# Designing a minibinder for HisF

The target is bacterial HisF, a subunit of imidazole glycerol phosphate synthase: MRHPELFSECARRLGRQAVVAAVDVCRRDEGWEVVIEGGQTPTGLDALAWIREASSRGAGEILLTSMDRDGTESGYDRDLLVATRAAVSVPVIASGGAGTVAHLAEAFEAGADGALAASIFHYGTLRIGEVKEALAARGIPVRWGGPGAVMGKGGRRSWA

The starting minibinder has 82 residues: SDSFSFDVLVAFREDPNDPDSEIEFVELHVRVEGNKIYITLDPKSYSILDKEELLSIIESIVRKVIKKLPSDSKPDVIIIER

Structure prediction before any mutation:
Amino acid sequence: MRHPELFSECARRLGRQAVVAAVDVCRRDEGWEVVIEGGQTPTGLDALAWIREASSRGAGEILLTSMDRDGTESGYDRDLLVATRAAVSVPVIASGGAGTVAHLAEAFEAGADGALAASIFHYGTLRIGEVKEALAARGIPVRWGGPGAVMGKGGRRSWA
Amino acid sequence: SDSFSFDVLVAFREDPNDPDSEIEFVELHVRVEGNKIYITLDPKSYSILDKEELLSIIESIVRKVIKKLPSDSKPDVIIIER
Repeated sequence: MRHPELFSECARRLGRQAVVAAVDVCRRDEGWEVVIEGGQTPTGLDALAWIREASSRGAGEILLTSMDRDGTESGYDRDLLVATRAAVSVPVIASGGAGTVAHLAEAFEAGADGALAASIFHYGTLRIGEVKEALAARGIPVRWGGPGAVMGKGGRRSWA
Repeated sequence: SDSFSFDVLVAFREDPNDPDSEIEFVELHVRVEGNKIYITLDPKSYSILDKEELLSIIESIVRKVIKKLPSDSKPDVIIIER
């Protein structure tokens, strides 16, 4: 059992600009709006404008969640990812909508630098090996060994 | 009676400035029992994600879970290293 200090640290950061800016958005008539409290409270803030502001304030990474797609398993919001990629140069982790291994690959193809999948409420649906194969099949490089596979050059033992 | 669990997978480029860099993976298992949120991770995740990244991912998960709890719940978040 891990100590609750990690939760206390998380709570303190909810009211501050973090190195990673977690931005939840909902689609509106034109573009996207920032929402808070898990999508229940609209803010009136334009999502792309806020993402640019977060980056200019020193956020080194964006964790971007489409609340419209979250839980649907219908895929990530590609238009959102493309627009966000165009708006900032910092890494973007896509969240919301994953339901298949192909959806993860689509996030990277849309310009995301990471993809978060929490749609595995269908217990056992996504396996890392299947995800790696799907990414590799689309030409996206994946690490096949664990972090300890750094000997893959001059000291490799995997050739056997 | 109100217990549920799910997995979270984060896949990301090792070097976001290099589109040819390898994708790395972090898994978290989330189990919710009452107001307790148990997040299980492999300690190797600390060598892949820095602390700020991991905390931000956990915060995002907690916010999503809180929506599914009674409105007066005060969640107790517990990290388990596996």

The binder's first strand pairs with the backbone of target A115 and A117. Its second strand covers nonpolar target residues F108, I128 and L135, and its second helix lies against target V20 and L116. All structures and outcomes here are computed, and none has been measured. Below, residues belong to the binder unless marked as the target's.

## Design 1

K67 in the second helix grazes target G38 and M67, while I79 in the fourth strand has no stable contact. What does K67->R/I79->V do?

Prediction: The rank is about the same, so neither mutation is kept. R67 meets target M67 and forms a salt bridge with target D70, without evident benefit.

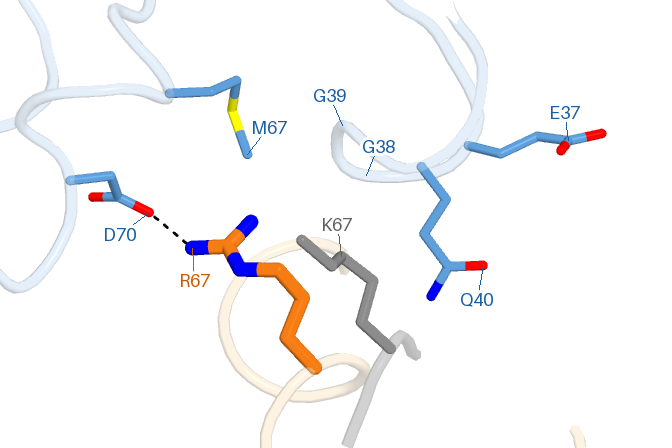
K67->R near target G38, M67 and D70, with the old side chain gray, the new one orange and target residues blue. The close-ups each come from a single predicted structure, whose polar contacts are dashed; the discussion ignores those that don't recur across predictions.

## Design 2

First-strand D7 brushes target A117 and A118, and second-strand E24 brushes target R143. How does D7->R/E24->A fare?

Prediction: It roughly ties the working design, which stays. A24 loses touch, and R7 hydrogen-bonds to target S119 through backbone atoms, which does not require arginine.

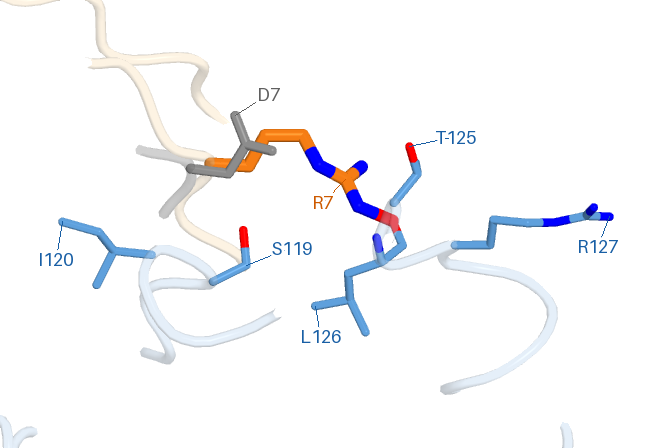
D7->R near target S119, I120 and R127.

## Design 3

E52 in the second helix rests on target V19, and I79 lacks a steady partner. What follows from E52->Q/I79->V?

Prediction: Predicted affinity hardly moves, and the pair is dropped. Q52 reaches target L14, A18 and V20, and V79 grazes target F7. E53 leaves target V20, so contacts may simply be traded.

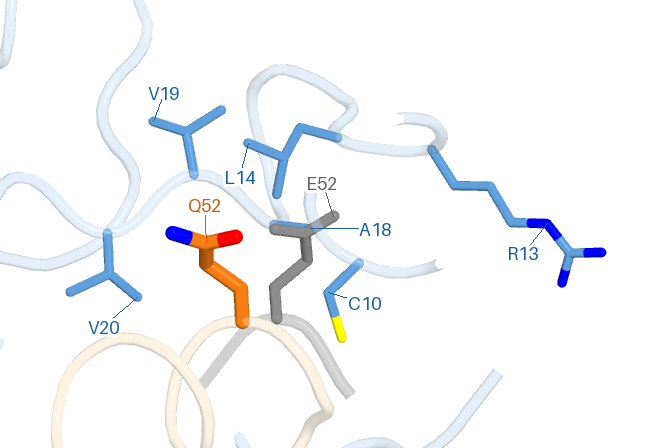
E52->Q near target L14, A18, V19 and V20.

## Design 4

Second-strand E27 leans on target I128, while helical L55 makes no lasting contact. Does E27->A/L55->F matter?

Prediction: The score stays about level, and the working design stands. The binder shifts, A27 only skims target L126, and F55 finds no partner. The E27 side chain seems dispensable.

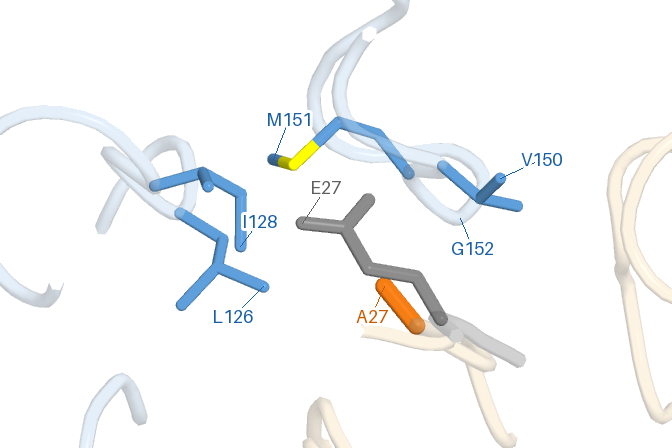
E27->A near target L126 and I128.

## Design 5

Loop residue D20 lightly touches target P141. What happens with D20->F?

Prediction: There is no clear gain or loss, so D20 stays. The ring makes only the same glancing contact, probably burying little surface.

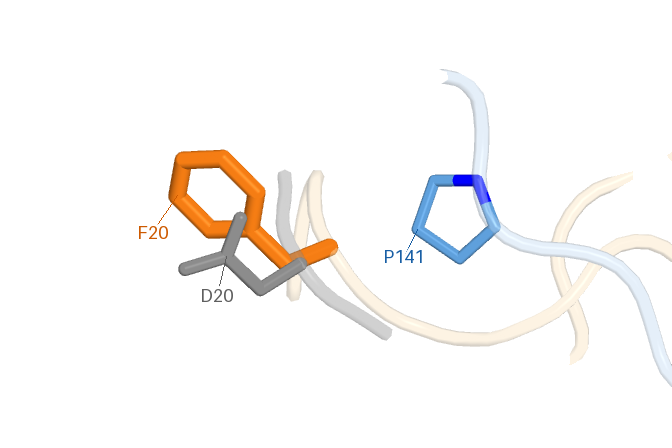
D20->F beside target P141.

## Design 6

Second-strand F25 lies against target I128, V131, K132 and L135, whereas I79 is outside the interface. Where does F25->H/I79->R rank?

Prediction: It ranks alongside the working design and is not adopted. In a shifted pose, H25 retains target I128 and hydrogen-bonds to target K132, perhaps offsetting lost nonpolar contact. R79 remains unengaged.

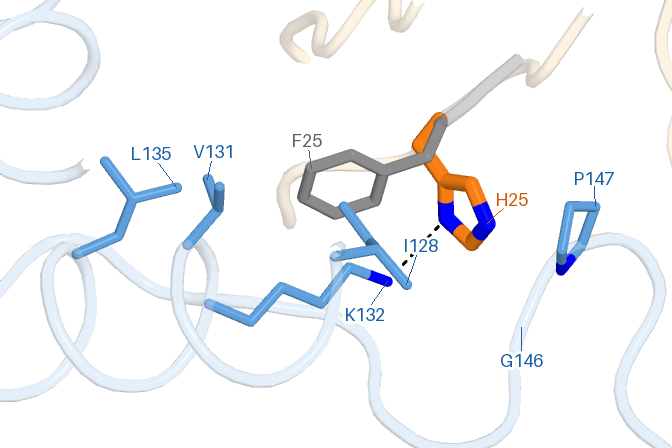
F25->H near target I128, V131, K132 and L135.

## Design 7

E81 in the fourth strand has no steady target partner. What is the effect of E81->V?

Prediction: This is a predicted loss, so E81 stays. V81 has no partner either. Elsewhere, I48 leaves target P147 and E53 leaves target V20, while F6 and D7 gain contacts. Nothing at the mutated position explains the result.

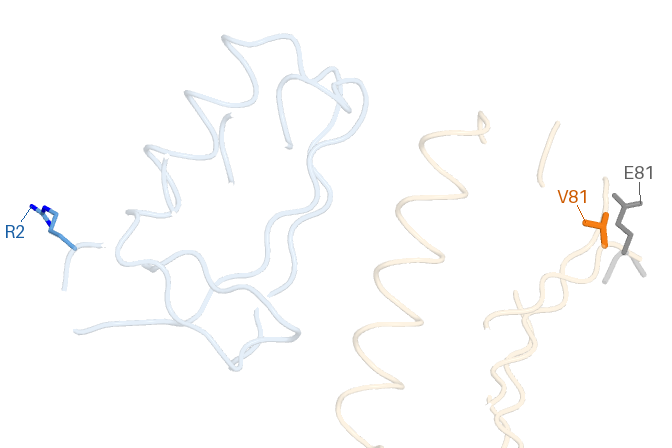
E81->V near target R2.

## Design 8

First-strand A11 touches target F108 and pairs with the backbone of target A115. How does A11->W compare?

Prediction: It scores below the working design and is discarded. W11 keeps those contacts and adds target L104, A107 and G114, but V10 loses target L116. The bulky ring may disturb how the strand sits.

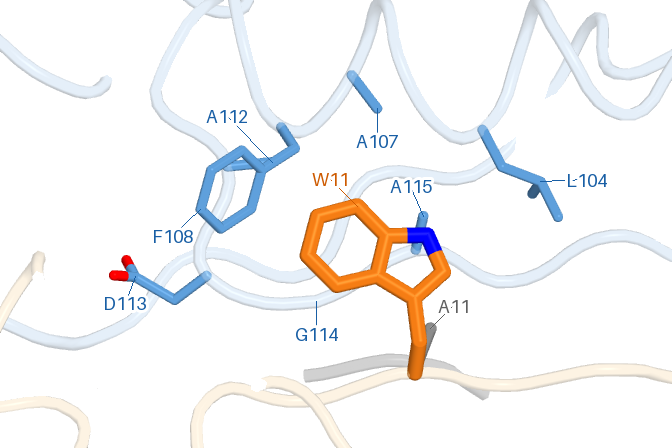
A11->W near target L104, A107, F108 and A115.

## Design 9

Fourth-strand I80 makes no persistent contact with the target. Does I80->L change the ranking?

Prediction: The rank is essentially unchanged, and I80 remains. Leucine also stays out of the interface, which may be why this conservative swap matters little.

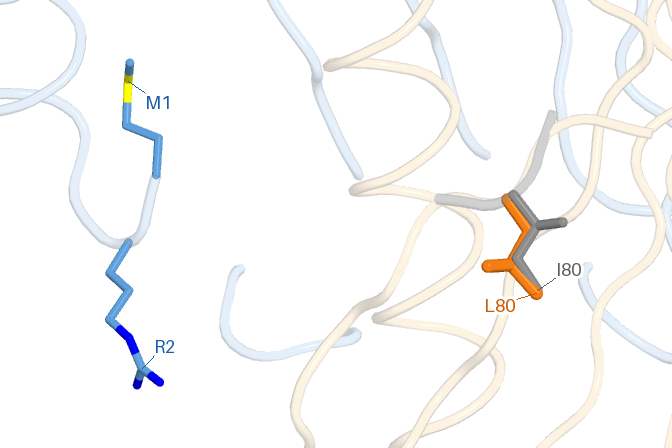
I80->L near target M1 and R2.

## Design 10

First-strand F12 skims target F108, D113 and G114, and N17 in the following loop has no stable partner. What comes of F12->R/N17->G?

Prediction: Predicted affinity increases, and this becomes the working design. The pose shifts, R12 settles against target G114, and the G17 backbone hydrogen-bonds to target D113. Glycine may let the loop bend closer, and arginine may suit the acidic surroundings, but their contributions cannot be separated.

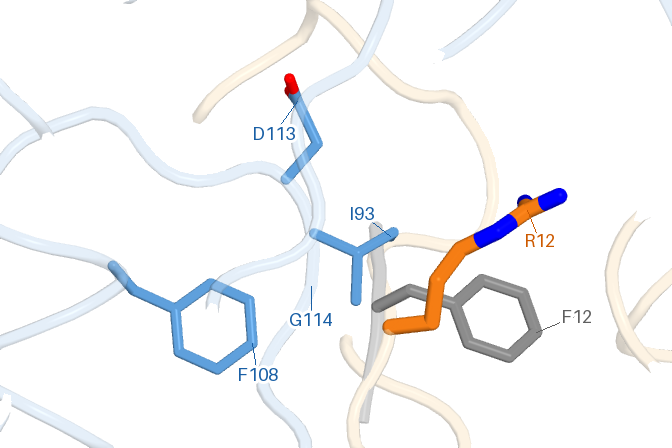
F12->R near target I93, F108, D113 and G114.

## Design 11

K64 in the second helix now forms a salt bridge with target D70 and a hydrogen bond with target S95. What does K64->E do?

Prediction: The design ranks lower, so K64 is retained. E64 puts negative charge near target D70, and repulsion is a likely cause. The binder moves, separating R12 from target G114 and breaking the salt bridge from R63 to target D24.

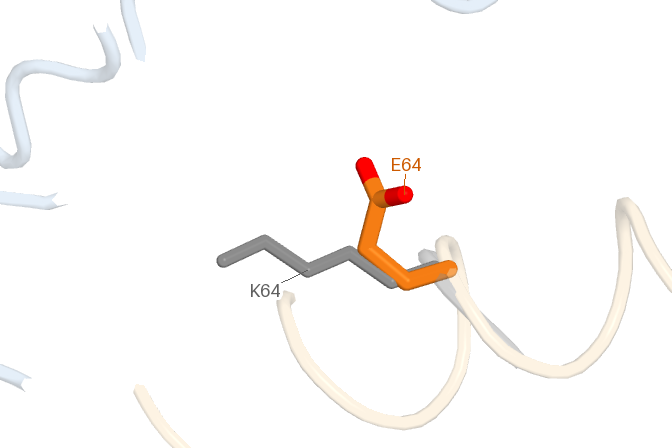
K64->E with the old binder laid onto the new pose, and no target residue close enough to draw.

## Design 12

First-strand R13 lies against target F108 and D113, pairing with the latter's backbone. How does R13->Q fare?

Prediction: It is inferior by the score and is set aside. Q13 keeps the backbone bond and target F108 but no longer nestles against target D113. G17 loses its bond to that aspartate, and R12 leaves target G114. The long, positive arginine may steady this whole region.

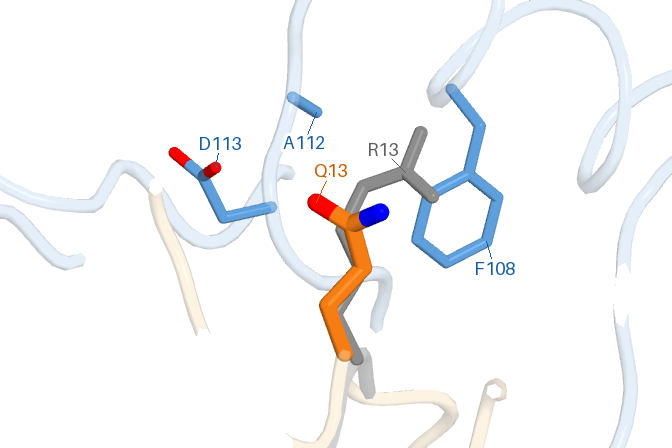
R13->Q near target F108, A112 and D113.

## Design 13

F25 covers the patch around target I128 and L135, and I57 in the second helix touches target L116. What results from F25->A/I57->K?

Prediction: Predicted affinity decreases, and neither mutation is kept. In an altered pose, A25 only brushes target I128 and K132, while K57 meets target L63 and L116 and hydrogen-bonds to target S95. Removing the ring, placing a charge among leucines, or both could be responsible.

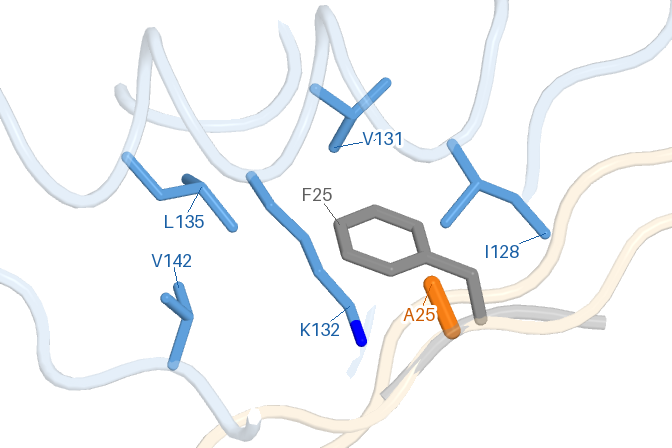
F25->A near target I128, V131, K132 and L135.

## Design 14

E53 in the second helix sits against target E61, which is also negative. Where does E53->L rank?

Prediction: It scores above the working design and replaces it. L53 contacts target V20 and E61, while R12 gains a salt bridge to target E61 and touches target I93. Leucine probably relieves repulsion and adds nonpolar contact, leaving the target's glutamate freer to pair with arginine.

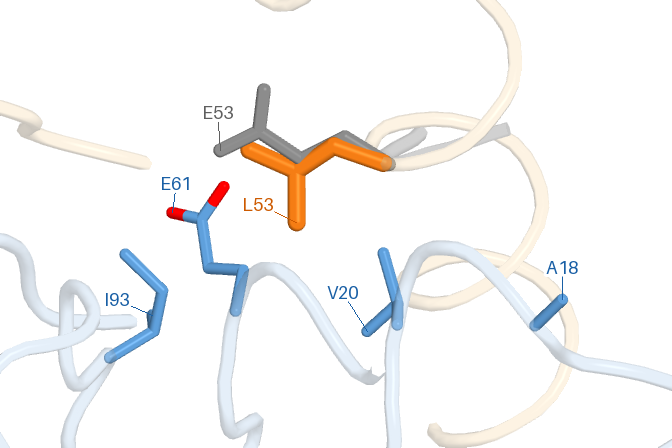
E53->L near target V20, E61 and I93.

## Design 15

Loop residue E14 forms a salt bridge with target R143, which E24 only grazes. What happens with E14->S/E24->D?

Prediction: The result is a near tie, and the working design stands. S14 gives up the salt bridge and D24 takes it over, so the effects may cancel.

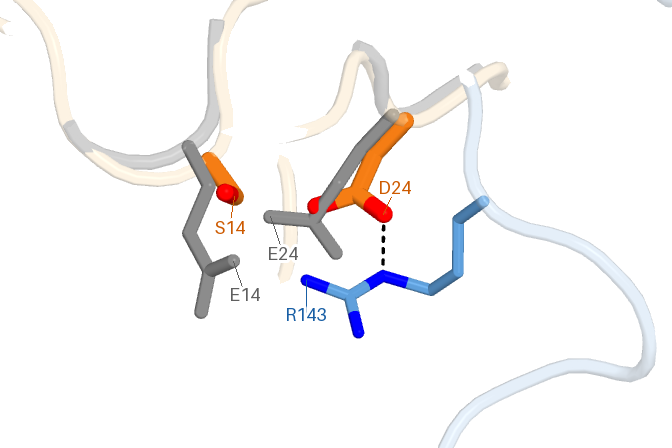
E14->S/E24->D around target R143.

## Design 16

E52 still rests on target V19. Does shortening it with E52->D make a difference?

Prediction: Predicted affinity holds roughly steady, and E52 stays. Aspartate keeps the same charge and contact, which likely explains the tie.

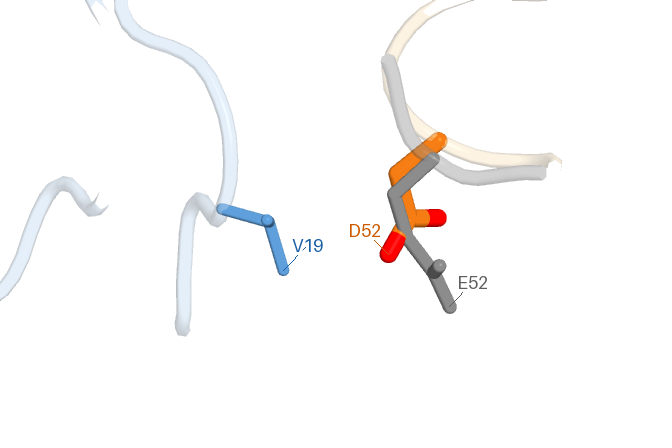
E52->D beside target V19.

## What the target asks of a binder

The best design carries F12->R/N17->G/E53->L. It ranks far higher than the start, and its interface is predicted with confidence.

Its sequence is: SDSFSFDVLVARREDPGDPDSEIEFVELHVRVEGNKIYITLDPKSYSILDKELLLSIIESIVRKVIKKLPSDSKPDVIIIER

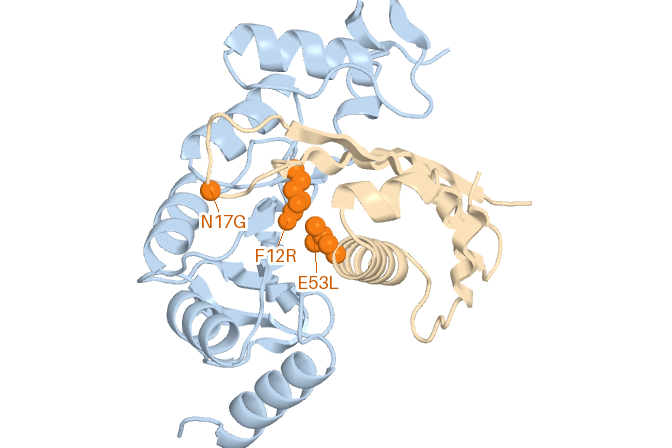
The final complex, with the target pale blue, the binder pale orange and the side chains changed by F12->R/N17->G/E53->L as orange spheres.

The predictions favor a binder that pairs with the target's backbone through L9, A11, R13 and I23. Nonpolar L9, V10, I23, F25 and I57 cover the surface around target F108, L116 and I128. Position 11 does better with alanine than tryptophan, and position 25 appears to tolerate histidine.

They also favor respecting the target's acidic residues: R13 beside target D113, K64 beside target D70, and nonpolar L53 beside target E61 and V20. R12 and G17 are favored as a pair. Target R143 draws acidic partners, E22 along with position 14 or 24.

By these predictions, the things to avoid are glutamate at 53 or 64, glutamine at 13, a bulky ring at 11, and alanine at 25 combined with lysine at 57. Valine at 81 is also disfavored, for no clear reason.